Target, a DUF4178 domain-containing protein from Streptosporangiaceae: MVGKRLIQVRRAFYEFEGTVERDEGLIELSFSDGVSVRFDVGADGESLATREGPWVDPFAPPHSIENEEYIRTHGKYSAFDVSVEDPYREMIGREVSGVHSVIEQMGHKCSGIVIEFGDLRLLIEVVADGLYVSYSGA

Starting nanobody, numbered sequentially along the chain: EVQLVESGGGLVQTGDSLRLSCAASGSILSSHTVAWFRQAPGKQRELVARVIRRGSTNYADFAKVRFTISRDTAKQTVYLQMSSLRPEDTAVYYCAVEWWAEFYWGQGTQVTVSS

Co-folded model of the target and the binder:
């Protein structure tokens, strides 16, 4: 990730009947070289899980298109491009200058990650079965 | 991969109660959004009830009074308690968990309600 230039940020926020809950959800970072990295709550509800590749289809295999269409009309996490929103707007076009794991429980579980963009820091962490994103910087 | 196993379906009479169970290995059912869906013959799959990761529940209108979703974190099991069953509740009932903003499905359990 270090040296890659950020070009897009998407979040997955819970949406039901036109209401969007923006307090937690998956984050996807996309870089100018075509690489994307996603972060979510691990299967255990405590660790940070990481995947490469973009979030391309809420009808992800092995499920049918019918299932996804039905679920979308009755609520689920949906993708939102947040690149133009604070704090992400200030990070677009910057290169990653550092990456640091957050380790819990005597070093047994990675519960988060800090991604540095110069003097800006993005904290991605698992708390209480949710994925939360916060920032700090100049 | 996530593997979900539904159980508890069967043939019952109008007015009966039935409890469906959904099991998975690990802690995924206690830490993630879990839902029950149903699909009647010739119809689209529809939400019945959902427990959102972090604890809120939602019910479809037809289920609000008669059905209850619950979790047992010690058993890593999610239940659908169905009461006052009607012939129109006849369907295959599916358990699903949401992870990576995607749904992972069980194979389903048949519920048939005779008049």
């Amino acid at each position: 990730m270090v040296g890659k230039r950020l070009i897009q940020v998407r979040r997955a926020f819970y949406e039901f009947e036109g209401t969007v809950e923006r307090d937690e959800g998956l984050i996807e970072l996309s870089f100018s070289d075509g690489v994307s990295v996603r972060f979510d709550v691990g299967a255990d509800g405590e660790s940070l899980a990481t995947r490469e590749g973009p979030w391309v289809d809420p009808f992800a295999p092995p499920h049918s298109i019918e299932n996804e269409e039905y679920i979308r009309t009755h609520g689920k996490y949906s993708a939102f491009d947040v690149s133009v929103e604070d704090p992400y707007r200030e990070m677009i076009g910057r290169e990653v200058s550092g990456v640091h794991s957050v380790i819990e429980q005597m070093g047994h579980k990675c519960s988060g990650i800090v991604i540095e963009f110069g003097d800006l820091r993005l904290l991605i962490e698992v708390v209480a079965d949710g994925l939360y994103v916060s920032y700090s910087g100049a | 991969e996530v593997q979900l196993v539904e159980s508890g379906g069967g043939l019952v009479q109008t007015g009966d109660s039935l409890r469906l169970s959904c099991a998975a290995s690990g802690s995924i059912l206690s830490s993630h959004t879990v839902a029950w869906f149903r699909q009647a013959p010739g119809k689209q799959r529809e939400l019945v009830a959902r427990v959102i990761r972090r604890g809120s529940t939602n019910y479809a209108d037809f289920a609000k009074v008669r059905f209850t979703i619950s979790r047992d974190t010690a058993k890593q099991t999610v239940y659908l308690q169905m009461s006052s069953l009607r012939p129109e509740d006849t369907a295959v009932y599916y358990c699903a968990v949401e992870w990576w903003a995607e749904f992972y499905w069980g194979q389903g359990t048949q519920v048939t309600v005779s008049s």

The site on the target combined an acidic patch (Asp23, Glu24, Asp40, Asp129), a loop at Gly42 to Asp44, strands bearing Tyr14, Tyr77 and Arg51, and a helix bearing His74. All structures and binding outcomes here were computational predictions, not measured results. Each step mutated the parent, the best binder up to that point.

Step 1 changed Ser30 to His in CDR1 and Arg53 to Tyr in CDR2. Ser30 had grazed target Asp129, while Arg53 had formed salt bridges with target Glu24 and Asp40. With these mutations, the binder was expected to bind far less tightly. No reliable pose emerged, and either change could have been responsible.

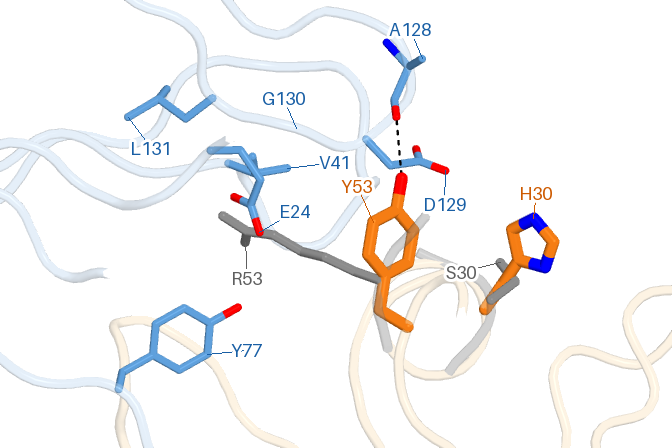
Ser30 to His and Arg53 to Tyr near target Glu24, Tyr77 and Asp129, with old side chains gray, new ones orange and target residues blue. Each close-up shows one of several predicted models, with close polar atoms joined by dashes; the text goes by what most predictions agree on, which may be fewer bonds.

Step 2 changed Ser27 to Ile in CDR1 and Tyr59 to Phe in CDR2. Ser27 had hydrogen-bonded to the backbone of target Ala43 and Asp44; Tyr59 had no lasting contact. Carrying both, the binder was improved in predicted binding and became the parent. Ile27 rested against target Ala43, and neighboring Ile28 gained a backbone hydrogen bond to it. Phe59 made no steady contact, so nonpolar packing at position 27 was the likelier cause, though it was not isolated.

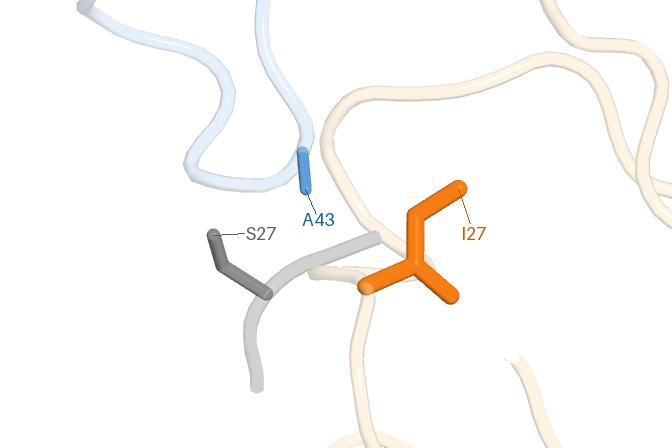
Ser27 to Ile beside target Ala43.

Step 3 changed Gly26 to Asp in CDR1 and Trp99 to Phe in CDR3. Gly26 had brushed target Ala43; Trp99 had lain against target Gly42 and Ala43, hydrogen-bonding to the Val41 backbone. Upon these mutations, the complex was predicted to form far less readily, and its geometry was uncertain. Phe lacks the indole NH, and Asp brought negative charge toward an acidic loop; either might have hurt.

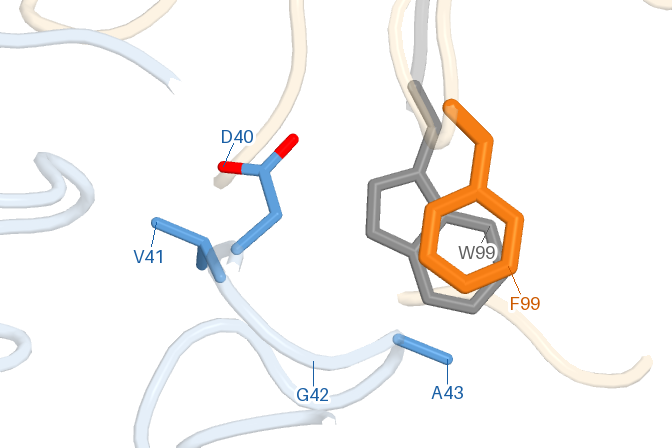
Trp99 to Phe beside target Asp40, Val41, Gly42 and Ala43.

Step 4 changed CDR2's Ile52, which had packed against target Tyr14, to Trp. The model suggested that this left affinity lower than before. Trp52 kept that contact and reached target Glu21, but binder Asn58 lost touch with target Phe16. The large ring may have displaced its neighbors.

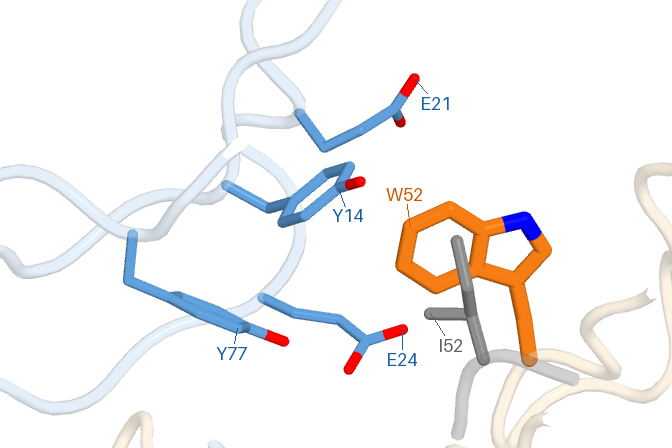
Ile52 to Trp near target Tyr14, Glu21 and Glu24.

Step 5 changed Trp100 to Phe and Glu102 to Trp in CDR3. Trp100 had nestled among target Leu26, Arg38 to Asp40 and Ala49 to Arg51, whereas Glu102 had only skimmed Arg51. The modelled variant appeared to bind far less tightly and could not be placed with confidence. A smaller ring may have underfilled the pocket, or Trp102 may have crowded its edge.

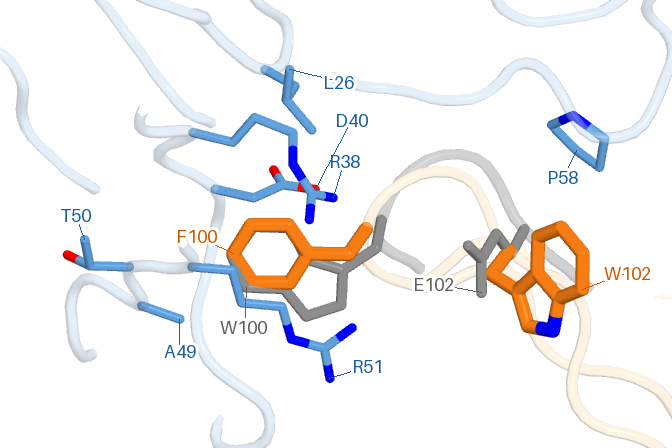
Trp100 to Phe and Glu102 to Trp near target Leu26, Arg38 and Arg51.

Step 6 changed Ile28 to Trp in CDR1 and Arg50 to Lys in CDR2. Ile28 had contacted target Ala43 and Asp44; Arg50 had hydrogen-bonded to target Tyr14 and the His74 backbone. The variant was predicted to be about as good a binder as the parent, which was retained. Trp28 preserved the backbone bond to target Ala43, and Lys50 kept both hydrogen-bond partners, probably explaining the tolerance.

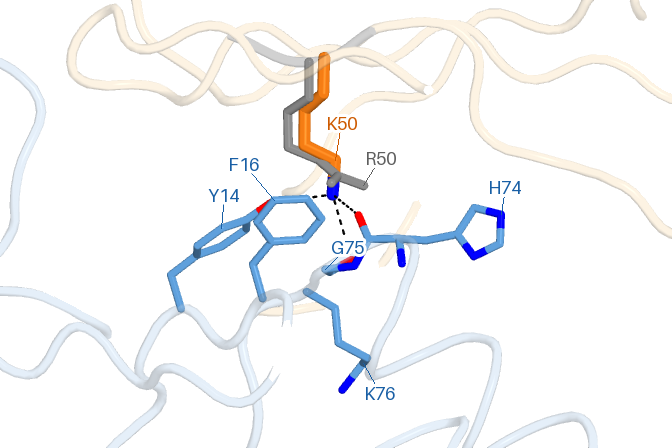
Arg50 to Lys near target Tyr14, His74 and Gly75.

Step 7 changed Glu98 to Met in CDR3. The glutamate had leaned on target Tyr77 and hydrogen-bonded to its backbone. With Met98, the binder was expected to bind about as tightly, and the parent stayed. Met98 packed against target Tyr14 and Tyr77, while binder Arg50 traded hydrogen bonds for a salt bridge with target Glu21. Gains and losses apparently balanced.

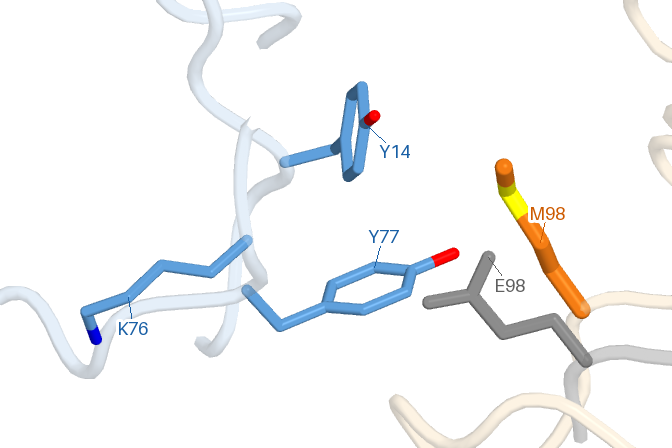
Glu98 to Met beside target Tyr14 and Tyr77.

Step 8 changed Gly26, at the edge of target Ala43, to Thr, and the pocket-filling Trp100 to Tyr. Carrying these, the binder was severely impaired in predicted binding. No dependable pose was found. Tyr may have fitted the pocket poorly, although losing glycine's flexibility could also have disturbed CDR1.

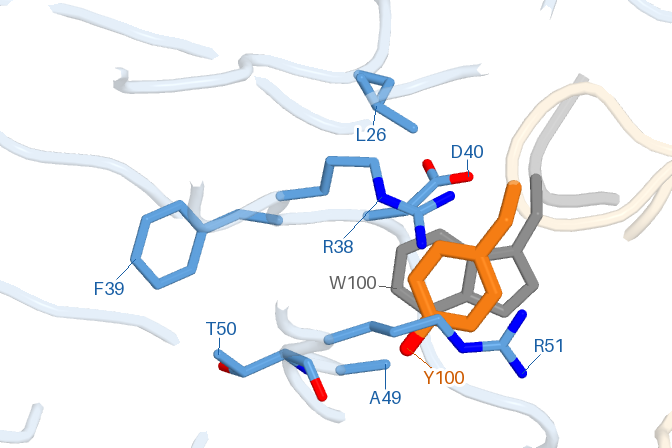
Trp100 to Tyr among target Leu26, Arg38, Asp40 and Arg51.

Step 9 changed Ile27 to Thr and CDR3's Ala101 to Ile. They had packed against target Ala43 and Trp55, respectively. Upon these mutations, the modelled complex formed far less readily and had no well-defined arrangement. A branched residue may have been too bulky beside Trp100, and Thr27 offered less nonpolar surface.

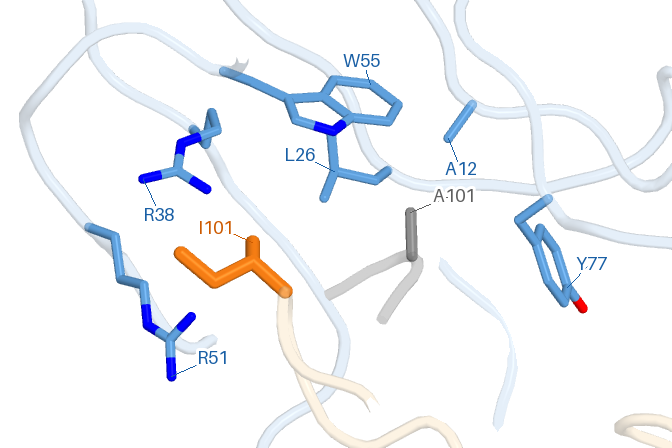
Ala101 to Ile near target Leu26, Trp55 and Tyr77, with the variant laid onto the parent's pose.

Step 10 changed Arg53 to Tyr alone. The arginine had bridged to target Glu24 and Asp40 and touched Val41. The model suggested that affinity was much higher than before, and this became the parent. Tyr53 lay against target Glu24, Asp129 and Gly130, while binder Thr33 gained a hydrogen bond to Glu24 and binder Ser31 one to the target's Ala128 backbone. Ring packing apparently outweighed the salt bridges, which on exposed surfaces compete with water. The loss in step 1 therefore probably reflected His30 or the different parent.

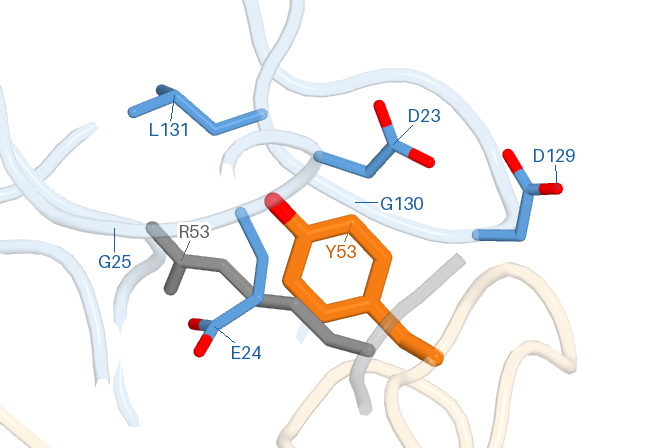
Arg53 to Tyr beside target Glu24, Asp129 and Gly130.

Step 11 changed both Arg54, in CDR2, and Trp100 to Gly. Arg54 had hydrogen-bonded to target Tyr132 and the backbones of Asp23 and Leu131; Trp100 had occupied its pocket. In the model, the variant appeared to bind far less tightly. The pose shifted, Gly54 made no lasting contact, and Gly100 only brushed target Asp40, Val41 and Tyr77. Two anchors had probably been removed at once.

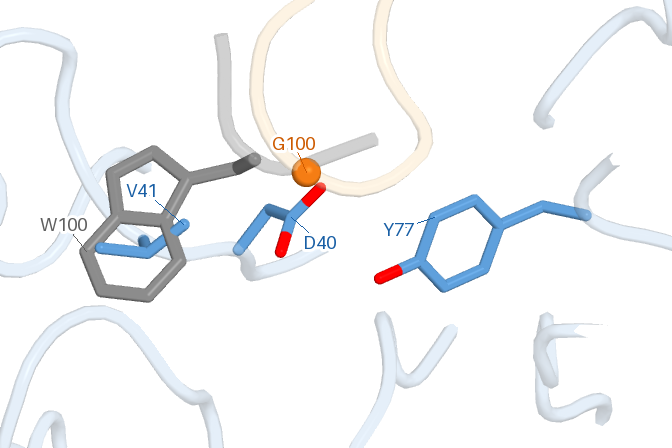
Trp100 to Gly near target Asp40, Val41 and Tyr77.

Step 12 changed Tyr53 to Arg and Ala101 to Gly. Tyr53 had covered target Glu24, Asp129 and Gly130, and Ala101 had touched target Trp55 and Tyr77. The variant was predicted to be a far worse binder than the parent, with no trustworthy pose. Earlier designs had docked with Arg53, so losing the Ala101 methyl group probably added to the cost.

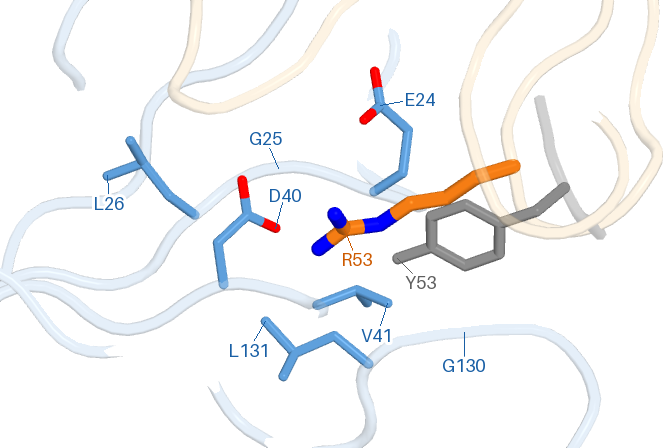
Tyr53 to Arg near target Glu24, Asp40 and Gly130, with the variant laid onto the parent's pose.

Step 13 changed Ser31 to Ile in CDR1 and Ile52 to Val. Ser31 had touched target Gly45 and hydrogen-bonded to the Ala128 backbone; Ile52 by then lay against target Glu21, Asp23 and Glu24. With these mutations, the binder was expected to bind much less tightly. Ile31 kept only the Gly45 contact and Val52 only Glu24. New hydrogen bonds from binder Ser56 apparently could not compensate for the missing hydroxyl and reduced packing.

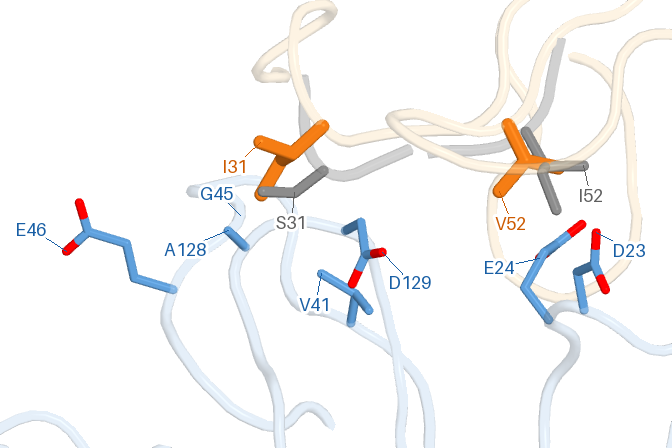
Ser31 to Ile and Ile52 to Val near target Glu24, Gly45 and Ala128.

Step 14 changed Ile52 to Thr and Glu98 to Ala. Ile52 had faced those same three acidic residues, and Glu98 had touched target Tyr77 while sitting near the like charges of Glu24 and Asp40. Carrying both, the binder was improved in predicted binding and became the parent. Thr52 hydrogen-bonded to target Asp23, which Val could not do, and Ala98 kept the Tyr77 contact without the repulsion. Either could have helped, though removing the charge with Met98 had been neutral in an earlier parent.

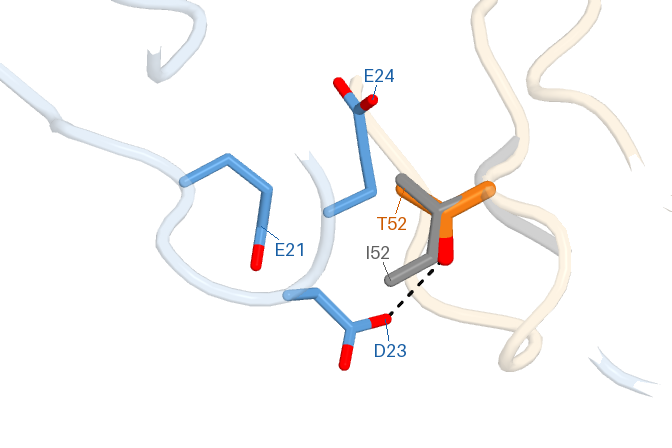
Ile52 to Thr beside target Glu21, Asp23 and Glu24.

Step 15 changed Ser56 to Arg in CDR2 and Trp100 to Asp. Ser56 had hydrogen-bonded to target Asp23, and Trp100 had still filled its pocket. Upon these mutations, the complex was predicted to form far less readily, and no convincing pose remained. Asp100 probably left a cavity and put negative charge near target Asp40; the effect of Arg56 could not be separated.

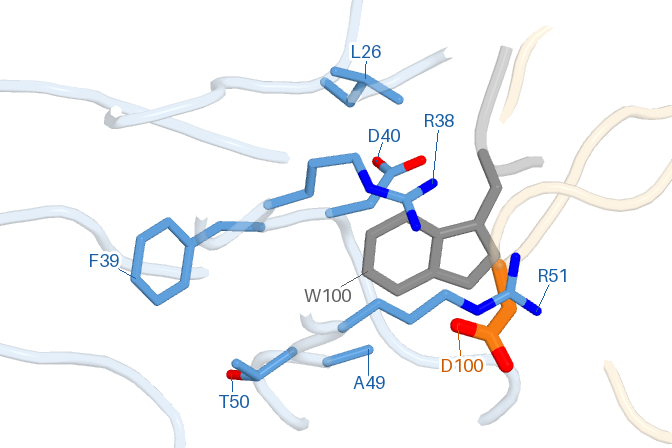
Trp100 to Asp among target Arg38, Asp40 and Arg51, with the variant laid onto the parent's pose.

Step 16 changed Ile28 to Thr and Arg54 to Tyr. Ile28 had held target Ala43 and Asp44, while Arg54 had contacted target Asp23, Leu131 and Tyr132. The model suggested that affinity was lower than before. Thr28 added hydrogen bonds to that target loop, and Tyr54 made one to target Glu21 but abandoned Leu131 and Tyr132. Binder Thr52 also lost its bond to target Asp23, making CDR2 the likelier source of the decline.

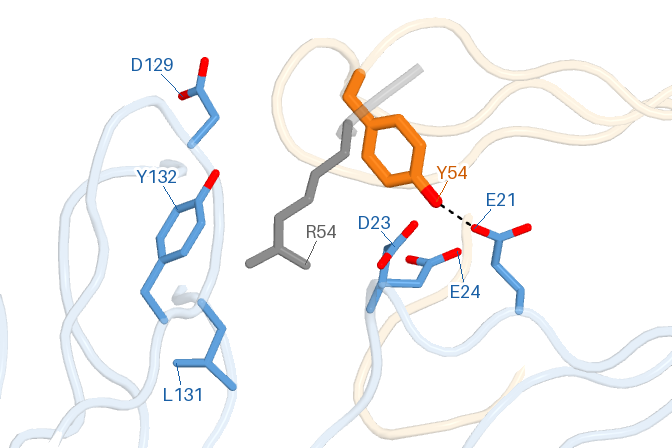
Arg54 to Tyr near target Glu21, Asp23, Leu131 and Tyr132.

Step 17 changed Ile27, which had rested on target Ala43, to Val. The modelled variant appeared to bind less tightly. Val27 still touched Ala43, and the only contact lost was between binder Glu46 and target Thr73, so the contacts did not clearly explain the decline.

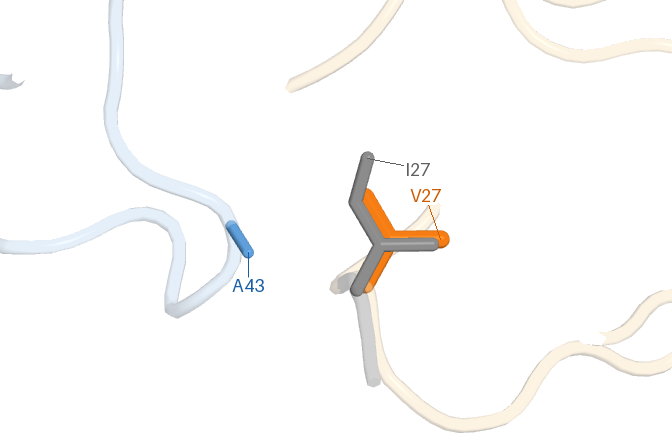
Ile27 to Val beside target Ala43.

The best design came from step 14 and was predicted to bind far better than the start, with a confidently modelled interface. It carried Ser27 to Ile, Ile52 to Thr, Arg53 to Tyr, Tyr59 to Phe and Glu98 to Ala.

Final sequence: EVQLVESGGGLVQTGDSLRLSCAASGIILSSHTVAWFRQAPGKQRELVARVTYRGSTNFADFAKVRFTISRDTAKQTVYLQMSSLRPEDTAVYYCAVAWWAEFYWGQGTQVTVSS

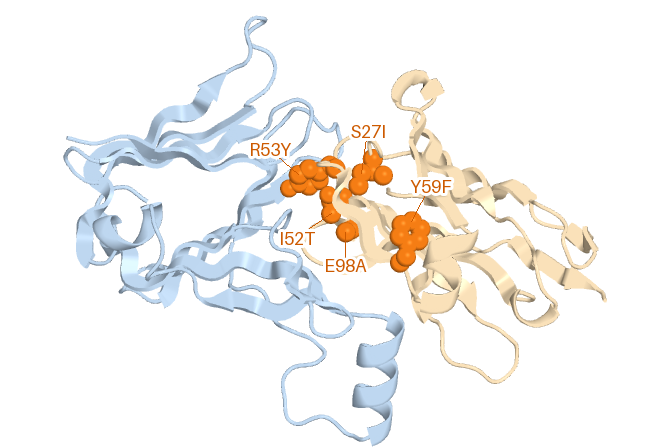
The whole final complex, with the target pale blue, the binder pale orange and side chains that differ from the start as orange spheres.

The predictions favored a CDR3 with Trp99 against the target's Val41 to Ala43, Trp100 in the pocket between Arg38 and Arg51, and a small Ala101 beside Trp55. Every variant altering these three fared far worse, although each also carried a second mutation.

At the target's acidic patch, they favored fit and hydrogen bonding over simply adding positive charge: Tyr53 for packing, the clearest single gain, Thr52 and Ser56 as donors to Asp23, Arg54 reaching Leu131 and Tyr132, and an uncharged residue at 98. In CDR1, they favored Ile27 on target Ala43 and Ser31 bonding to the target's Ala128 backbone, while Trp28 and CDR2's Lys50 were tolerated together. They argued against Trp52 and Val27 and, less certainly, against replacing Gly26 or introducing His30.